Researcher: What surface does this minibinder cover?

Modeller: It lies across helices, strands and loops of a polymerase nucleotidyl transferase domain-containing protein from the Terrabacteria group, where exposed aromatic side chains mix with charged ones. All structures here, and all verdicts on whether binding rises, falls or holds, are computed rather than measured.

Researcher: The target sequence is: MNTVNNNILEYITDKYAPICVILYGSYADGSNDPDSDFDALAVTASGKPYHDTSIIDGVRLDLFVYPAAHFEGGTDWEEIVQIYHGRVALDRDGFGKRLMAGVKEYVDNLPGKSPEDIAAGLGWCEKMLARAGRGDPEGRFRWHWLLIDSLEIYFDALGERYWGPKKALLRMEREHPRALELYSAALGSLDYEALERWIEYIRTVST

The 81-residue starting binder is: MREDLFDALLRVYALEDAIPSERLLYAFHRAWRKVRDKFYETGDEDEFVEDLEEFLSKMRAAYEAWKNGDPRYDELIKLVR

The predicted pose of the binder on its target:
Amino acid sequence: MNTVNNNILEYITDKYAPICVILYGSYADGSNDPDSDFDALAVTASGKPYHDTSIIDGVRLDLFVYPAAHFEGGTDWEEIVQIYHGRVALDRDGFGKRLMAGVKEYVDNLPGKSPEDIAAGLGWCEKMLARAGRGDPEGRFRWHWLLIDSLEIYFDALGERYWGPKKALLRMEREHPRALELYSAALGSLDYEALERWIEYIRTVST
Amino acid sequence: MREDLFDALLRVYALEDAIPSERLLYAFHRAWRKVRDKFYETGDEDEFVEDLEEFLSKMRAAYEAWKNGDPRYDELIKLVR
């Protein structure tokens, strides 16, 4: 992706003359595919906020452009939390580095879920598991609903931040291969025992 | 399952799948987590359906603003939070 990244960064530089550019999403971590957007945050010396969705070399931008003044009255860190795993591609006077450090500090100091909230999520999983055993369309819907939502509940029980399903699965592949094995078995079959093993695994982790 | 709950949940996950923007997906997941956690605690399906429909309305407005380059995007995405 070097040529595509270089062309897009050149487009951004030529058009906006930014003081920093921060990449995030799949192009920042190398997990991009042909349908991926190029996700970036650019900061300019002046001007107004702008959202650029141009197509460059067949890749759609999802570029948010803000003037530096947007951040100078106190930064709403939640607004830009997506850059947490980002990469600074261009940085003048350390502006991008300071944004990255601020988001990291903000996110790293967010509290995890309380034991009560974790227990509520697990309780819901157990109720859904009992109902997922139905042999009709409603039971199968509850099966898939449980699979989708239990992924985040697993991360809550583990005490690790959930960044959405794509990042969650990538992290499991790297750091929690047993969890991914159990989750994948549940995803790949309508085998109630596989679903049971996945939910039970979440319970064992929460202790 | 209630038909209105079933329909609302299908629309939630269909919208998640349709969103290509990483920034929008973070807003989606944050708002969805709030709605879901409240339901996990209360078990109140009537309230959950109302919350789902409000979530869908706000998130769809933000998505359409994003998709169309609408300058109100920043305002609309804050309402989702």

Each step makes swaps in the baseline, the best binder so far. What does p.Arg23Ala do?

Modeller: It is predicted to leave stability about the same, so the baseline stays. In binder helix 2, Arg23 forms a salt bridge with target Glu79 and hydrogen bonds to that residue's backbone and to Tyr66. Alanine gives these up but still touches target Phe64 and Gln82, suggesting that the polar links add little overall.

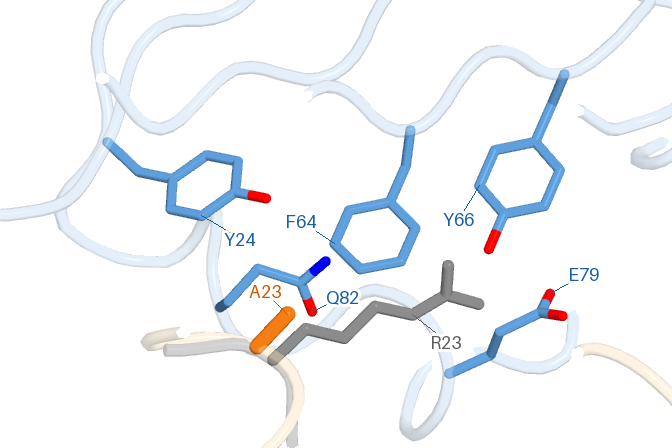
The swap p.Arg23Ala, with the old side chain gray, the new one orange, and target residues including Phe64, Glu79 and Gln82 blue. Dashes in these pictures mark polar contacts in a single prediction; the text follows the consensus of the predictions, so the two can differ.

Researcher: And p.Tyr13Arg, in helix 1?

Modeller: It is expected neither to help nor to hurt, and is not kept. Tyrosine rests against target Trp145 and Ile148 and hydrogen bonds to Trp145 and Asp149. Arginine replaces all that with a salt bridge to Asp149, apparently an even trade.

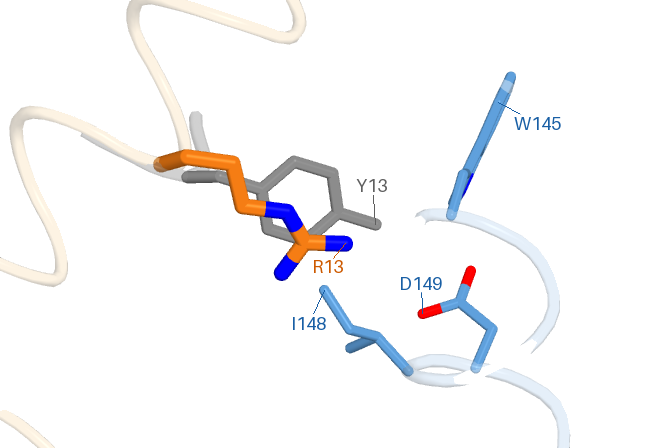
The swap p.Tyr13Arg beside target Trp145, Ile148 and Asp149.

Researcher: What about p.Met1Arg + p.Ser21Lys + p.Glu22Lys?

Modeller: The combination is predicted to destabilize the complex greatly, and is dropped. In the baseline, binder Met1 lies against target Glu138, Phe141, Arg142 and Trp145, Ser21 hydrogen bonds to target Asp62, and Glu22 pairs with target Lys167. The variant cannot be placed reliably. Lost nonpolar contact, crowding or charge reversal could each matter, but no single swap can be blamed.

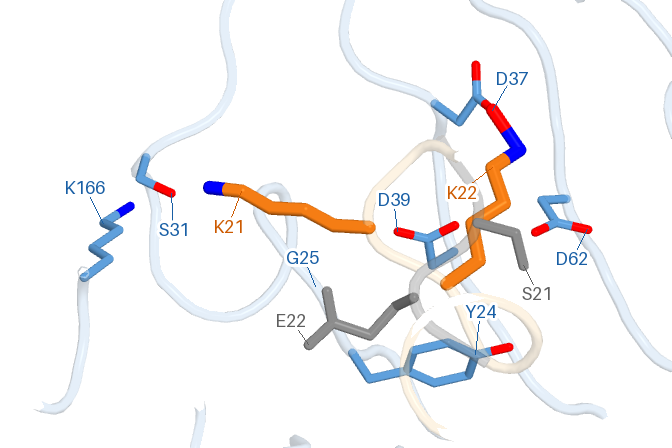
The swaps p.Ser21Lys + p.Glu22Lys with target residues including Tyr24, Asp39 and Asp62.

Researcher: How does p.Leu9Ser fare?

Modeller: It is expected to hurt badly, so leucine stays. From helix 1, Leu9 covers the rings of target Phe141 and Trp145. There is no trustworthy model of the serine variant in place, but a small polar side chain probably cannot shield that hydrophobic patch from water.

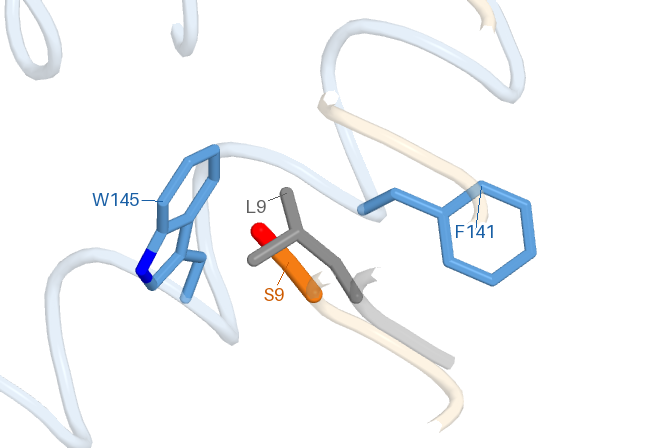
The swap p.Leu9Ser beside target Phe141 and Trp145.

Researcher: What happens with p.Asp74Phe, in helix 4?

Modeller: It is predicted to stabilize the complex and becomes the baseline. Aspartate hydrogen bonds to target Tyr66 but sits near another negative charge, target Glu79. Phenylalanine spreads over target Pro49, Tyr50, His51, Phe64 and Tyr66. The benefit plausibly comes from covering this ring-rich surface while removing a repulsion.

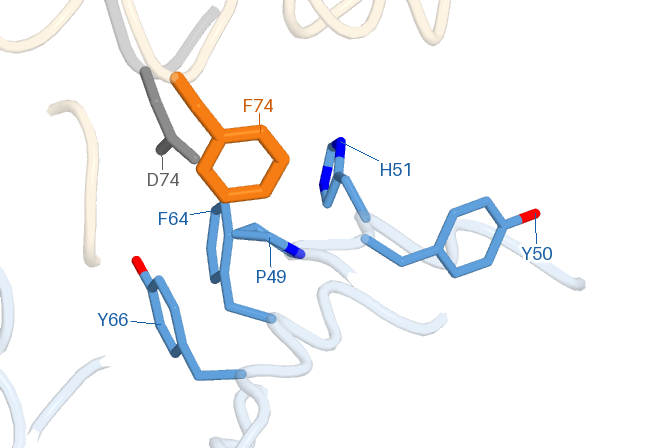
The swap p.Asp74Phe with target Pro49, Tyr50, His51, Phe64 and Tyr66.

Researcher: And p.His29Tyr, in helix 2?

Modeller: This is expected to help and is carried forward. Both side chains touch Gly164 in a target loop. Elsewhere, binder Lys67 gains a backbone hydrogen bond with target Arg60, while binder Arg30 loses its salt bridge to target Glu78. These contacts do not clearly explain the gain.

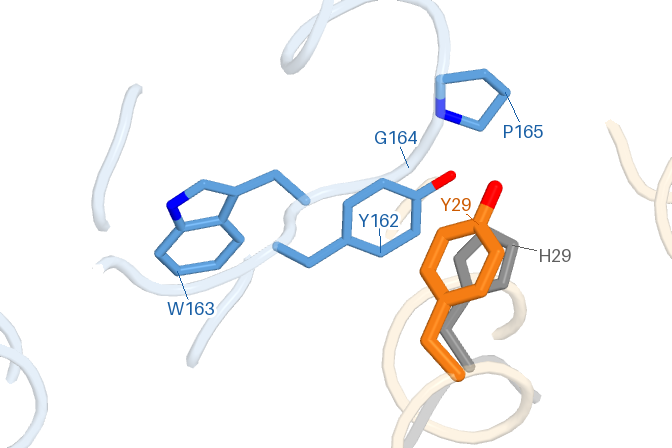
The swap p.His29Tyr beside target Tyr162, Trp163, Gly164 and Pro165.

Researcher: What does p.Arg23Pro do?

Modeller: The prediction is that it stabilizes the complex, so it joins the baseline. Proline gives up arginine's contacts with target Glu79, keeps Phe64 and Gln82, and adds Tyr24. Since alanine makes no difference here, removing arginine is unlikely to be the whole reason. Proline's compact ring may fit these aromatics better, and its rigid backbone is often tolerated near the start of a helix.

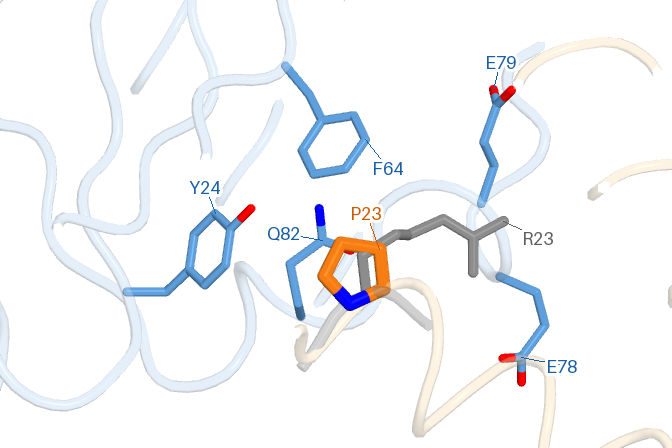
The swap p.Arg23Pro with target residues including Tyr24, Phe64 and Gln82.

Researcher: How about p.Arg33Ser + p.Arg36Lys, further along helix 2?

Modeller: Together they are expected to help, and both are kept. Previously, both arginines pair with target Glu152. Now Ser33 hydrogen bonds to target Lys113 and Glu152, while Lys36 forms salt bridges with target Asp149 and Glu152. Taking a positive charge away from Lys113 while engaging the acids may suit this mixed patch, though neither swap is tested alone.

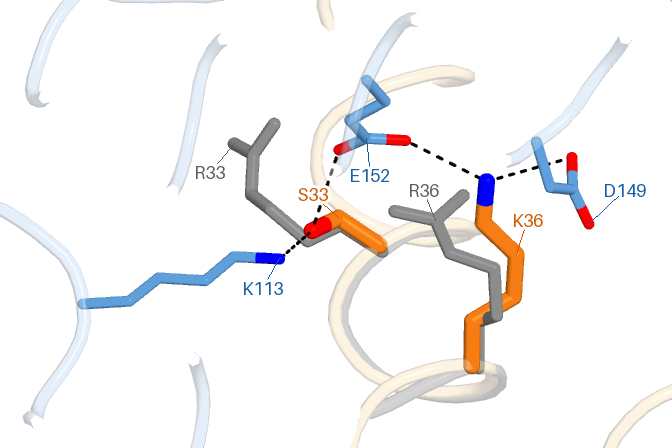
The swaps p.Arg33Ser + p.Arg36Lys with target Lys113, Asp149 and Glu152.

Researcher: And p.Tyr26Asn?

Modeller: Predicted stability hardly moves, and tyrosine stays. From helix 2, its ring reaches target Val81, Gln82, His85 and Trp163. Asparagine retains only Val81 and Trp163, so the extra reach seems dispensable.

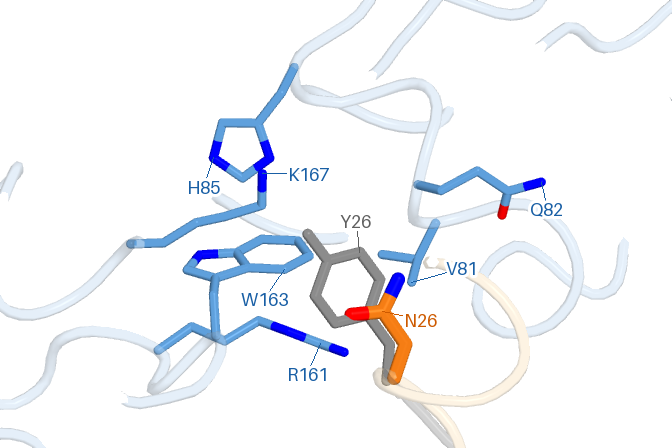
The swap p.Tyr26Asn with target residues including Val81, Gln82, His85 and Trp163.

Researcher: What comes of p.Phe6Val + p.Tyr13Arg + p.Trp32Leu?

Modeller: This step is predicted to stabilize the complex, and all three swaps enter the baseline. In helix 1, Val6 keeps the contact with target Phe141, and Arg13 stays against target Ile148 without tyrosine's hydrogen bond to Asp149. In helix 2, Trp32 only grazes target Asp149, and leucine makes no lasting contact.

Binder Leu10 and Phe39 also regain target Phe141 and Trp145, respectively, so smaller side chains may let their neighbours settle. The credit cannot be divided, although p.Tyr13Arg alone is neutral in the starting binder.

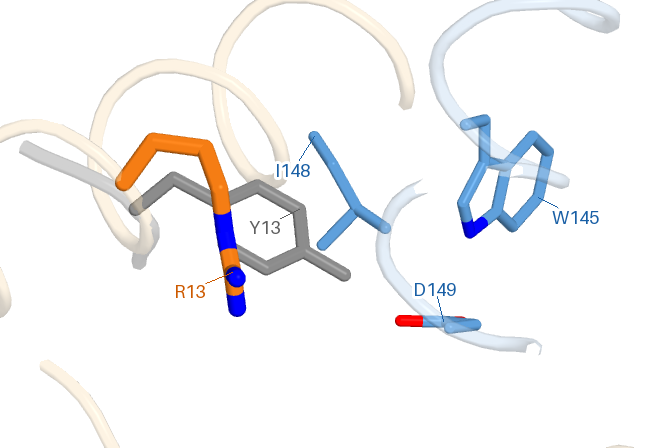
The swap p.Tyr13Arg with target Trp145, Ile148 and Asp149.

Researcher: What about p.Tyr29Leu?

Modeller: No real change is expected, so the baseline holds. By now Tyr29 lies along target Tyr162, Trp163, Gly164 and Pro165, whereas leucine touches just Tyr162 and Trp163. An aromatic ring appears unnecessary against this loop.

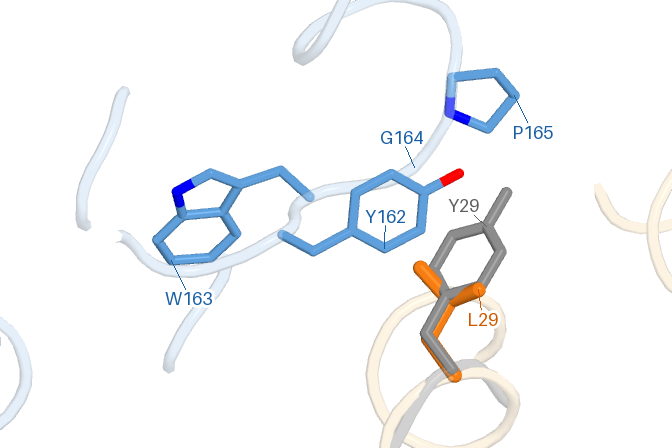
The swap p.Tyr29Leu beside target Tyr162, Trp163, Gly164 and Pro165.

Researcher: And p.Glu45Arg, in helix 3?

Modeller: It is predicted to be neutral and is left out. Neither side chain engages the target consistently, which probably explains why even a charge reversal is tolerated.

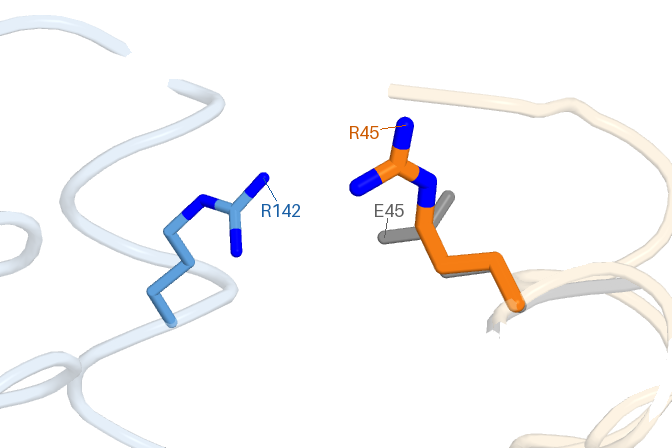
The swap p.Glu45Arg shown with target Arg142.

Researcher: How does p.Arg30His compare?

Modeller: The complex is expected to be about as stable, and arginine remains. Either residue leans from helix 2 onto target Glu78. Arg30 has no salt bridge there in this baseline, so there may be little to lose.

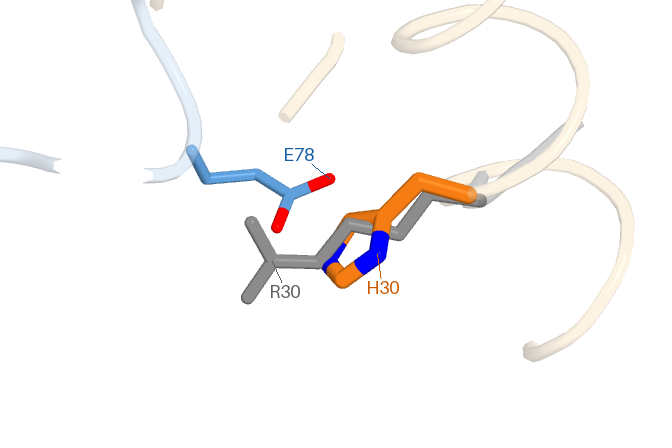
The swap p.Arg30His beside target Glu78.

Researcher: What does p.Glu22Gln do, at the start of helix 2?

Modeller: It is predicted neither to stabilize nor to destabilize the complex, and is not adopted. Glutamine touches target Tyr24 as glutamate does, although binder Pro23 loses contact with that ring. The negative charge seems unimportant here.

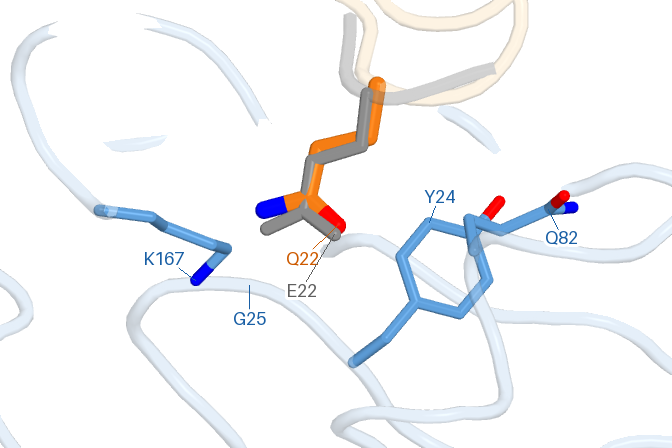
The swap p.Glu22Gln with target Tyr24, Gly25, Gln82 and Lys167.

Researcher: And p.Tyr26Ala + p.Arg81His?

Modeller: Expected binding is much the same, so neither is kept. Ala26 merely brushes target Val81, Arg161 and Trp163, and at the binder's tail His81 lets go of target Glu79. As with asparagine at binder position 26, visible contacts disappear at little apparent cost.

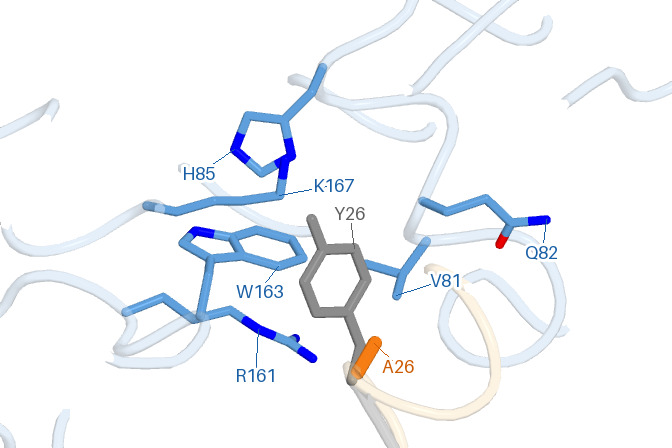
The swap p.Tyr26Ala with target residues including Val81, Arg161 and Trp163.

Researcher: What about p.Glu22Asp + p.Glu41Arg?

Modeller: The pair is predicted to match the baseline, which stands. Asp22 still meets target Tyr24. At the other end of helix 2, Glu41 skims target Ala120, while arginine forms a salt bridge with target Asp117. That brings no net gain, perhaps because water competes well for surface charges.

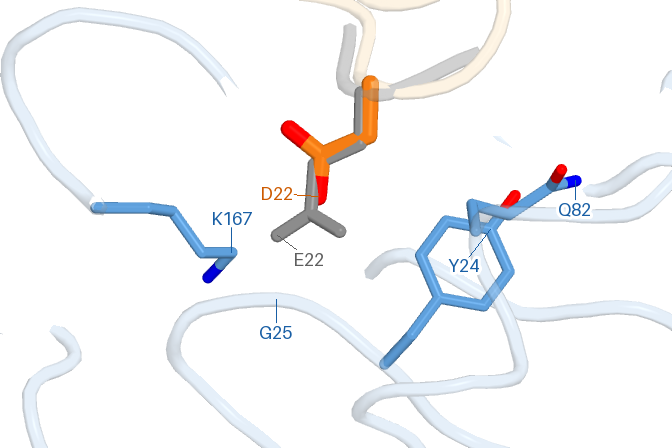
The swap p.Glu22Asp with target Tyr24, Gly25, Gln82 and Lys167.

Researcher: How does p.Leu10Phe fare, in helix 1?

Modeller: It is expected to make little difference, and leucine stays. Both side chains rest on target Phe141, and the larger one reaches no new partner, so leucine seems sufficient.

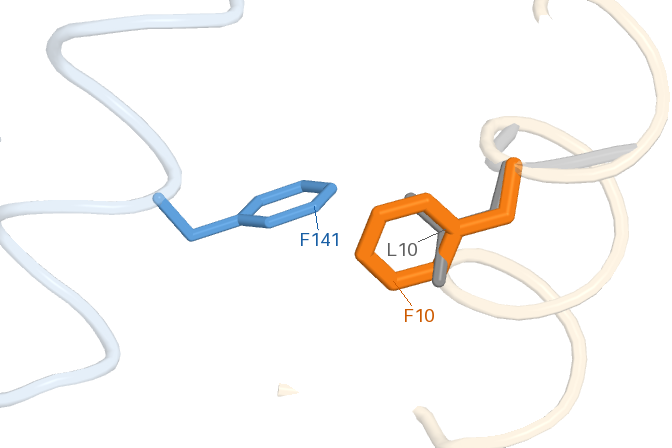
The swap p.Leu10Phe beside target Phe141.

Researcher: And p.Tyr29Arg + p.Trp66Tyr?

Modeller: Stability is predicted to stay level, so the baseline is unchanged. Arg29 covers less of the target loop, keeping Gly164 and hydrogen bonding to the backbone of Trp163. In helix 3, Trp66 lies against target His51, Arg60 and Asp62, with hydrogen bonds to His51 and Asp62. Tyrosine bonds to Arg60 and Asp62 and touches His51 and Phe64. One polar aromatic may stand in for another, though the two swaps could also offset each other.

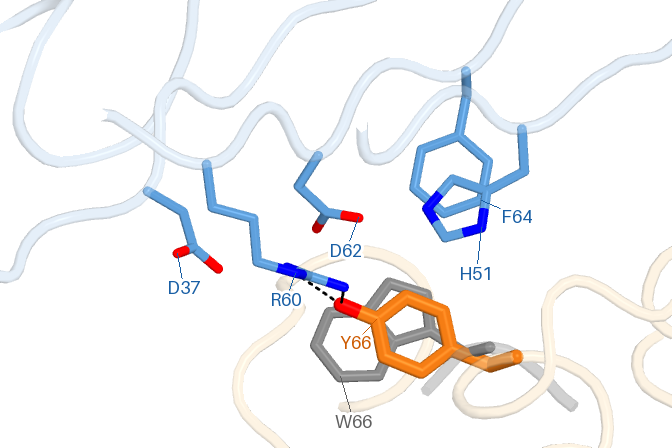
The swap p.Trp66Tyr with target residues including His51, Arg60, Asp62 and Phe64.

Researcher: Which design comes out best overall?

Modeller: The one carrying p.Phe6Val + p.Tyr13Arg + p.Arg23Pro + p.His29Tyr + p.Trp32Leu + p.Arg33Ser + p.Arg36Lys + p.Asp74Phe. It is predicted to form a far more stable complex than the starting binder, and its interface is modelled with confidence.

Its sequence is: MREDLVDALLRVRALEDAIPSEPLLYAFYRALSKVKDKFYETGDEDEFVEDLEEFLSKMRAAYEAWKNGDPRYFELIKLVR

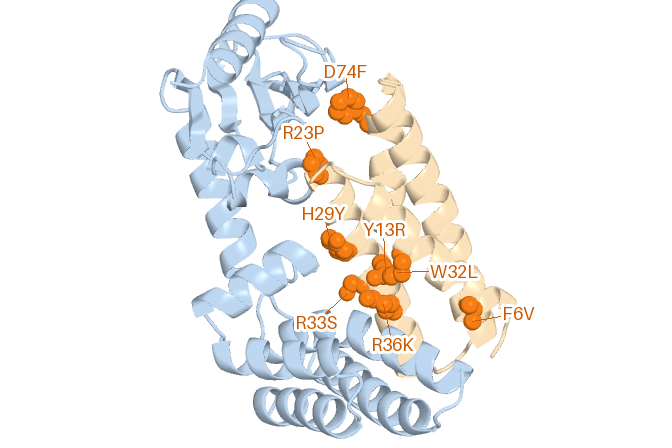
The whole final complex, with the target pale blue, the binder pale orange, and side chains that differ from the start as orange spheres.

Researcher: So what does this target want from a binder?

Modeller: The predictions favor nonpolar cover for its aromatic patches. Target Phe141 and Trp145 take binder Leu9, surrounded by Met1, Val6, Leu10, Phe39 and Phe48. The target strands around His51, Phe64 and Tyr66 favor phenylalanine over aspartate at binder position 74, with a hydrogen-bonding aromatic nearby at 66. Proline does best of the residues tried at binder position 23. At 29, tyrosine is favored over histidine, though leucine serves about as well.

The charged patch of target Lys113, Asp149 and Glu152 favors a small polar residue at binder position 33 together with lysine at 36. Smaller hydrophobics at binder positions 6 and 32 are favored as a set with Arg13. Binder positions 22, 26, 30 and 45 look tolerant, and an added surface salt bridge need not help. The predictions argue most strongly against a small polar residue at binder position 9, and against placing positive side chains at 1, 21 and 22 together.